Client: The target is the copper chaperone PCu(A)C from Alphaproteobacteria, possibly a single domain of it: RPGAAYLTLKSDVDDRLVGVTTPVADEVTLHATETDTAGVSWMTRIEALDLLAEEAVTLTPGSMHLMLTGLSEKLAEGSTFPLTLRFETAGEIRIDVPVLGVAAIGPEGPAE

The starting nanobody is: QVQLQESGGGLVQAGGSLRLSCAASGTTRRLSTSGWYRQAPGKEREFVATIILGRIEIYADSVKGRFTISRDNAKNTVYLQMNSLKPEDTAVYYCAVSDADDGGVVSPFKYWGQGTQVTVSS

Here is the predicted structure of the unmutated complex.
Amino acid sequence: RPGAAYLTLKSDVDDRLVGVTTPVADEVTLHATETDTAGVSWMTRIEALDLLAEEAVTLTPGSMHLMLTGLSEKLAEGSTFPLTLRFETAGEIRIDVPVLGVAAIGPEGPAE
Amino acid sequence: QVQLQESGGGLVQAGGSLRLSCAASGTTRRLSTSGWYRQAPGKEREFVATIILGRIEIYADSVKGRFTISRDNAKNTVYLQMNSLKPEDTAVYYCAVSDADDGGVVSPFKYWGQGTQVTVSS
């Protein structure tokens, strides 16, 4: 089952998050939840995330998340896993994201 | 050889604020990427916030809206303003930096401080 990760990003100039990778998964993709005027929601894959100057972008449940597909192993609560974020202008950075609670990521992770 | 000195930790009541500082010395180059990590007893060190090129701020979900990372390039110092502190923020906080000449992949951070204790009482 895919895992999810959440972050908040802010840039003082326009930039774009153009890739996310991790050694613990085959693929990391960004998804947004969209809702029409009738209240129907769906998820849309985002190829790149625009960061407008001075505007924070928050990945939260129900709005946007990073989805990890093809996890190679179950990730235990209390451990961390690396994410590499690639920005069009700012370059790449690796961060170590904690595995949290029932949202733990693994090949047979929780439903939902 | 870059040397990092954290300061500003301490004991604070829940709901309070602290401002951590990390001064870098030992280089004439401007450091491109700075970050804060923390390690609580019995847990692995976890990401808190990163600032890239003084322009992009990245925050862990657990601290969003409460913590702010910033950098003073003239002083070669990075700050972490921590507001609305909770007991679960109790940890040793580490400053980490990388320089602009390490190429396109910034992983892991090249230089680390010795840490400063933050204790939030309930």

Consultant: Every structure and outcome here comes from prediction, and no affinity is measured.

Client: Numbering sequentially along each chain, what does p.Glu57Pro + p.Ile58Asp + p.Phe109Ala do to the binder?

Consultant: Computed binding goes down sharply, leaving no reliable pose. In the starting design, Glu57 makes a backbone hydrogen bond with target Lys10, Ile58 lies against target Leu7, Leu9, Leu85 and Phe87, and Phe109 meets target Ile93. Proline lacks a backbone NH, aspartate brings charge to a greasy patch, and alanine has little reach, so any could be responsible.

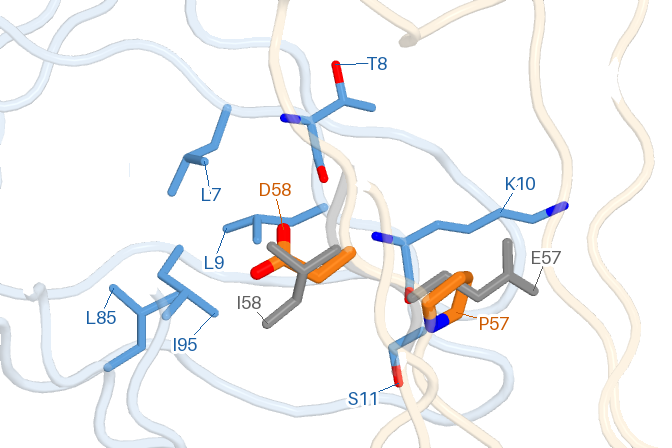
Swaps p.Ile58Asp and p.Glu57Pro on the earlier pose near target Leu7, Leu9 and Lys10, with old side chains gray, new ones orange and target residues blue. The close-ups each come from a single predicted structure, whose polar contacts are dashed; the description keeps to bonds found in a majority of the models.

Client: What about p.Arg55Trp, in CDR2?

Consultant: It ranks far lower than the start, with no dependable placement. Arg55 rests on target Asp12 and Val13 and bonds to Asp12 backbone to backbone. A rigid, neutral ring may suit this acidic loop less than a flexible, positive chain.

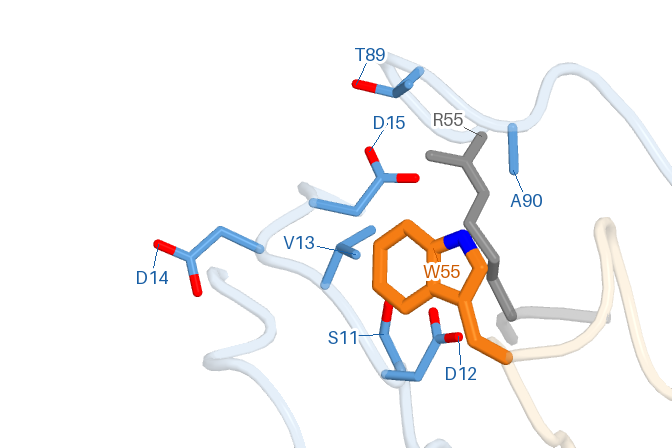
Swap p.Arg55Trp on the earlier pose, near target Asp12 and Val13.

Client: And p.Gly54Trp + p.Val106Asn + p.Ser107Ala?

Consultant: A large predicted loss, and the pose is uncertain. Gly54 only grazes target Asp12, Val106 sits against target Glu92 and Ile93, and Ser107 has no lasting contact. Tryptophan might strain CDR2, or asparagine might spoil a nonpolar contact, but the swaps cannot be separated.

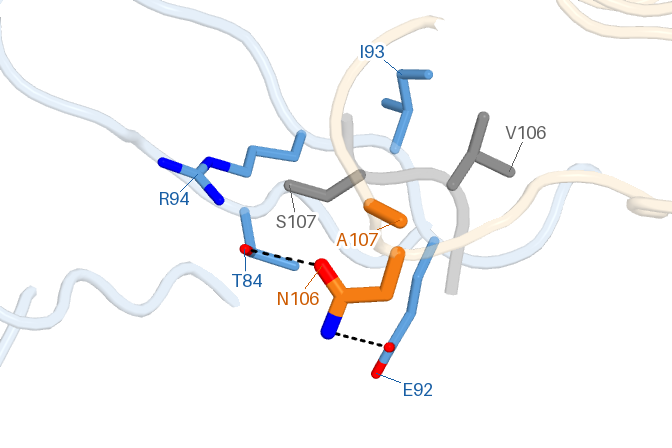
Swaps p.Val106Asn and p.Ser107Ala near target Glu92, Ile93 and Arg94.

Client: How does p.Ile56Val + p.Pro108Asp fare?

Consultant: It ranks higher and becomes the running best. In CDR2, Val56 keeps isoleucine's contacts with target Ser11, Phe87 and Ala90 but leaves Asp15. In CDR3, Pro108 has no steady partner, whereas Asp108 forms a salt bridge with target Arg94. Binder Tyr37 also gains a hydrogen bond to the backbone of target Asp96, while Val106 loosens against Glu92. The charge pairing plausibly helps, though either swap could contribute.

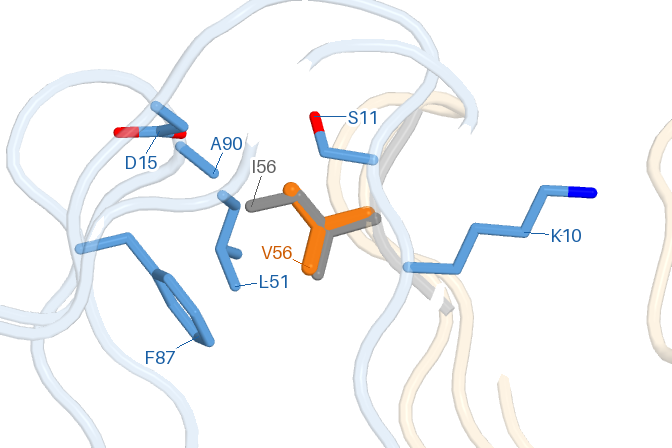
Swap p.Ile56Val near target Ser11, Asp15, Phe87 and Ala90.

Client: On that background, what of p.Tyr59Ile + p.Ser107Leu?

Consultant: Computed binding drops steeply, and no trustworthy pose emerges. In the running best, Tyr59 lies against target Thr8 and bonds to its backbone, while Ser107 has a backbone bond to target Arg94. The new residues could in principle keep both bonds, so the contacts leave the cause unclear.

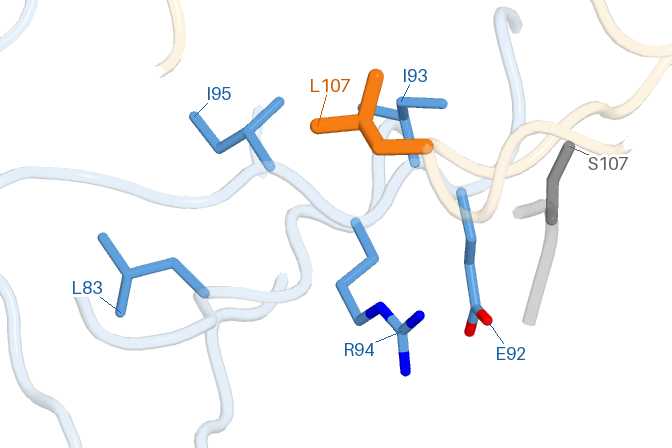
Swap p.Ser107Leu on the earlier pose, near target Glu92, Ile93 and Arg94.

Client: What happens with p.Val106Thr?

Consultant: It is predicted to bind more weakly. The pose shifts: Val106 brushes target Glu92, whereas Thr106 brushes Thr80 and Asp96. Binder Tyr37 and Phe47 stop pressing on Asp96, and Tyr37 loses its hydrogen bond there. Threonine is about valine's size, so polarity may be the problem, which would also fit the asparagine mutant.

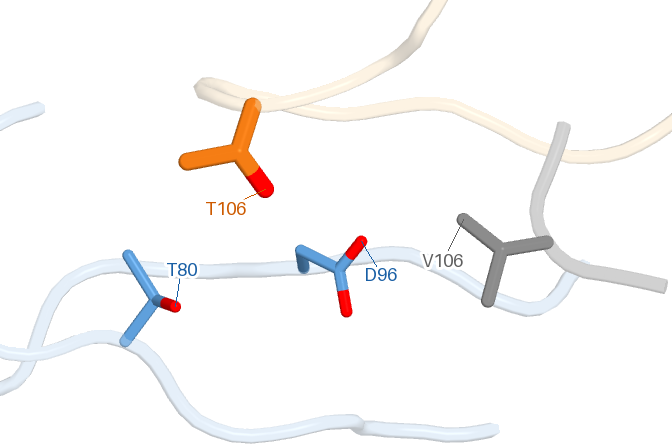
Swap p.Val106Thr near target Thr80 and Asp96, with the old binder laid onto the new pose.

Client: And p.Ile58Leu + p.Tyr59Val?

Consultant: That ranks lower. Leu58 keeps target Leu7 and Leu9 but exchanges Leu85 and Phe87 for Ile95. Val59 keeps the backbone bond to target Thr8 without tyrosine's packing. Binder Phe47 and Glu57 also lose their packing against target Asp96 and Lys10, respectively. Shape seems to matter as well as greasiness, though neither swap is isolated.

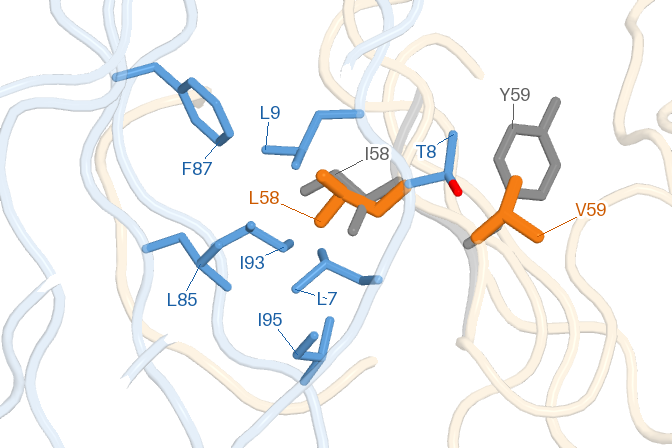
Swaps p.Ile58Leu and p.Tyr59Val near target Leu7, Thr8, Leu9, Leu85, Phe87 and Ile95.

Client: What does p.Glu57Ile do?

Consultant: It brings a large predicted loss, with no credible pose. Besides its backbone bond, Glu57 lies along target Lys10. An acidic side chain probably suits that positive neighbour, and neither isoleucine nor the earlier proline offers one.

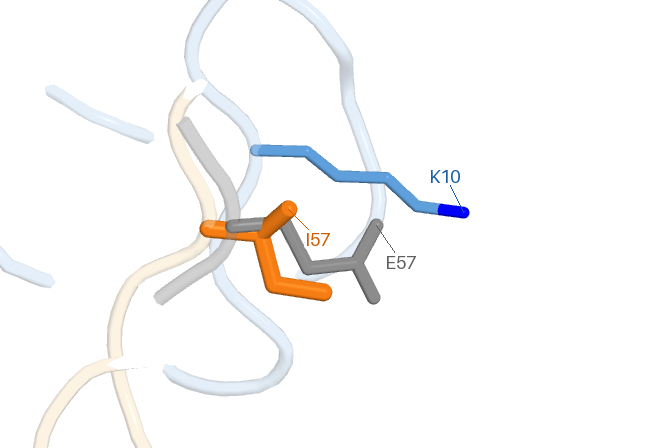
Swap p.Glu57Ile on the earlier pose, beside target Lys10.

Client: How about p.Val56Ala + p.Ser107Tyr + p.Asp108Trp?

Consultant: This mutant ranks far lower, and its placement is unresolved. Alanine offers target Ser11, Phe87 and Ala90 less surface than valine, tryptophan cannot keep the salt bridge to target Arg94, and tyrosine adds a ring where Ser107 bonds to that residue's backbone. Any of these may contribute.

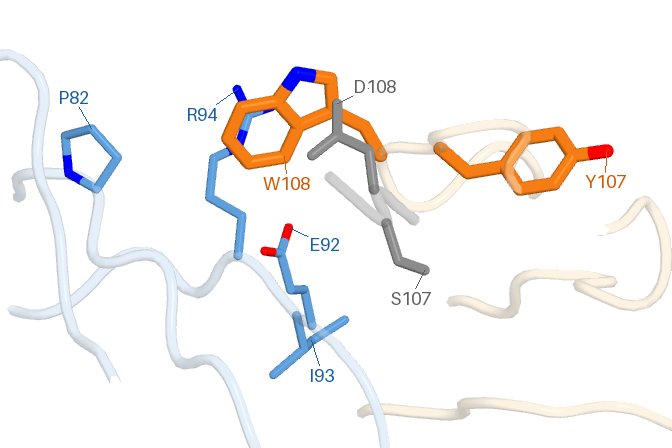
Swaps p.Asp108Trp and p.Ser107Tyr on the earlier pose, near target Glu92, Ile93 and Arg94.

Client: What about p.Val56Ile, restoring the original residue?

Consultant: Computed binding goes down. Isoleucine meets the same target Ser11, Phe87 and Ala90, but binder Ile52 loses Ala90, perhaps through crowding. Since Asp108 is retained, this shows that valine has a predicted advantage of its own.

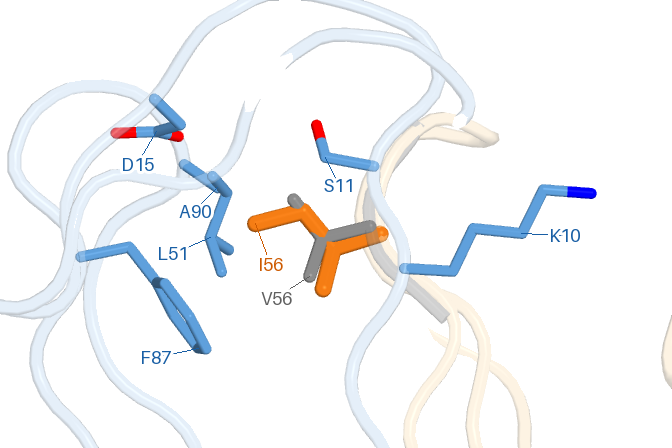
Swap p.Val56Ile near target Ser11, Phe87 and Ala90.

Client: And p.Val56Ile + p.Phe109Tyr?

Consultant: It too ranks below the running best. Ile56 adds target Asp15 to valine's contacts, while Tyr109 merely skims target Ile93 and Arg94, where phenylalanine sits firmly on Ile93. The hydroxyl may hinder that fit, but Ile56 alone already gives a predicted loss.

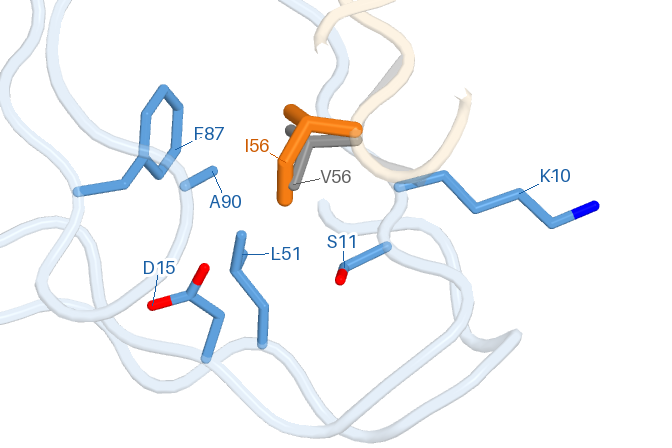
Swap p.Val56Ile near target Ser11, Asp15, Phe87 and Ala90.

Client: What comes of p.Arg55Asp?

Consultant: It is predicted to bind much more weakly. The backbone bond to target Asp12 survives, but arginine's salt bridge with it gives way to two negative charges close together, and the Val13 contact disappears. Binder Phe47, Leu53 and Ile58 also lose packing against target Asp96, Ala90 and Leu85, respectively. Alongside the tryptophan result, this suggests that positive charge matters here.

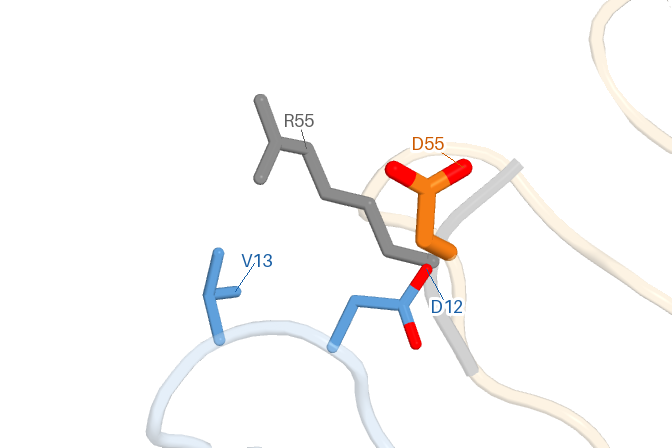
Swap p.Arg55Asp beside target Asp12 and Val13.

Client: How does p.Ile52Val do?

Consultant: Computed binding goes up, making this the running best. Val52 keeps target Ala90 and Ile93 but gives up Phe87, and binder Val56 loses Ala90. The contacts alone don't explain the gain, though a smaller side chain might let CDR2 settle more comfortably.

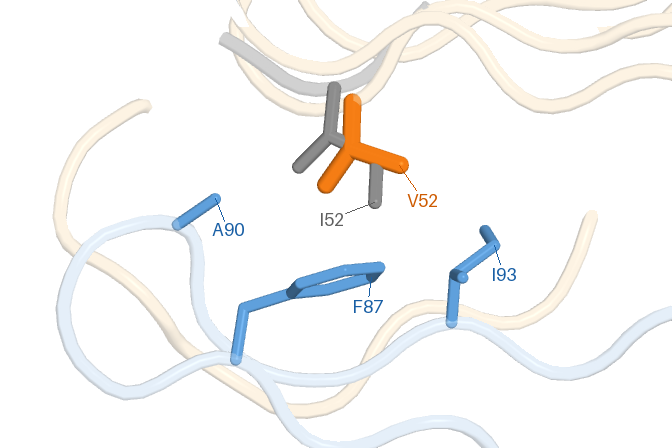
Swap p.Ile52Val near target Phe87, Ala90 and Ile93.

Client: With that carried forward, what of p.Arg55Tyr + p.Val56Tyr + p.Tyr59Asn?

Consultant: It ranks far lower, with no convincing pose. The swaps remove the positive charge beside target Asp12, put a large ring where valine meets target Ser11 and Phe87, and take away the ring against target Thr8. Earlier mutants make each suspect, but none can be singled out.

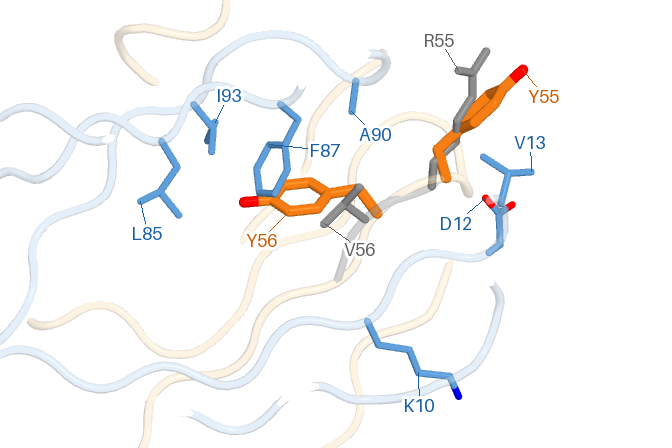
Swaps p.Val56Tyr and p.Arg55Tyr on the earlier pose, near target Asp12, Val13 and Phe87.

Client: And p.Gly104Glu + p.Ser107Lys + p.Asp108Glu?

Consultant: A predicted gain, and all three swaps join the running best. Lys107 keeps serine's backbone bonds to target Glu92 and Arg94, adds a hydrogen bond to the Ala90 backbone and lies against Ile93. Glu108 settles onto Arg94, which Asp108 by now only grazes. Glu104 has no stable contact, where glycine brushes target Gly91 and Glu92. Elsewhere, binder Lys43 and Glu44 engage target Gly78 and binder Thr50 meets Ile93, while Val52 leaves Ala90. Longer reach at 107 and 108 plausibly helps, but the credit belongs to the set.

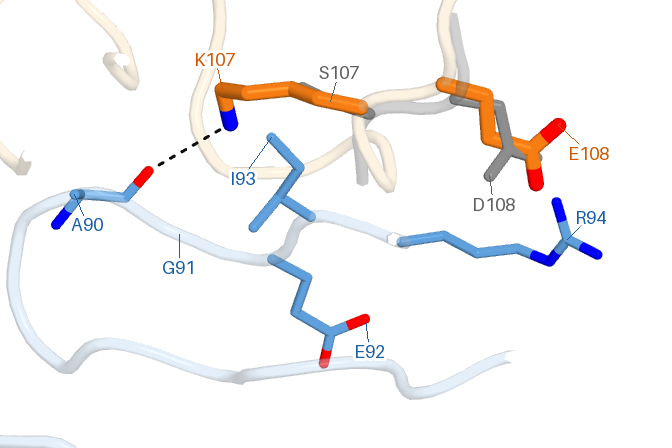
Swaps p.Ser107Lys and p.Asp108Glu near target Ala90, Glu92, Ile93 and Arg94.

Client: What does p.Thr33Leu do, in CDR1?

Consultant: Computed binding falls a long way, and the pose becomes unreliable. Thr33 has only a glancing contact with target Ile93, so lost contact hardly explains it. Leucine may crowd the binder residues gathered there.

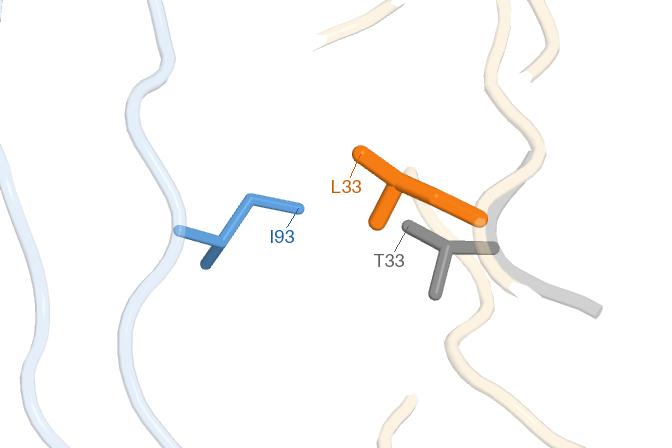
Swap p.Thr33Leu on the earlier pose, beside target Ile93.

Client: Which design is best overall?

Consultant: The one carrying p.Ile52Val + p.Ile56Val + p.Gly104Glu + p.Ser107Lys + p.Pro108Glu, which ranks far higher than the start and has a confidently predicted interface. Its sequence is: QVQLQESGGGLVQAGGSLRLSCAASGTTRRLSTSGWYRQAPGKEREFVATIVLGRVEIYADSVKGRFTISRDNAKNTVYLQMNSLKPEDTAVYYCAVSDADDGEVVKEFKYWGQGTQVTVSS

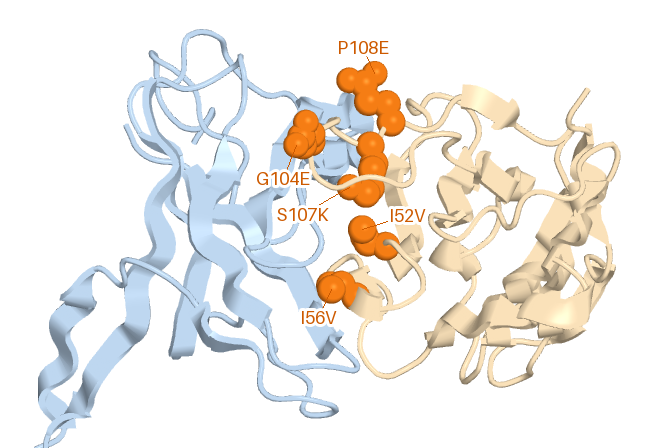
The whole final complex, with the target pale blue, the binder pale orange and side chains that differ from the start as orange spheres.

Client: So what does this target want from a binder?

Consultant: The predictions favor backbone pairing along exposed strands, supported by well-fitted side chains. In CDR2, binder Arg55, Glu57 and Tyr59 bond to target Asp12, Lys10 and Thr8, apparently best with a positive, an acidic and an aromatic side chain, respectively. Binder Ile58 covers the hydrophobic patch of Leu7, Leu9, Leu85 and Phe87, and valine beats isoleucine at 52 and 56.

In CDR3, they favor nonpolar Val106 and Phe109 against target Ile93, Lys107 bonding to the backbone of Ala90, Glu92 and Arg94, and an acidic residue at 108 beside Arg94, although the evidence for 107 to 109 comes from combined swaps. Framework Tyr37 and Phe47 hold target Asp96, and Glu44 holds Gly78 to Thr80, but no mutant tests those positions.

The predictions argue against aspartate or tryptophan at binder position 55, isoleucine at 57, a polar side chain at 106 and extra bulk at 33, 52 or 56.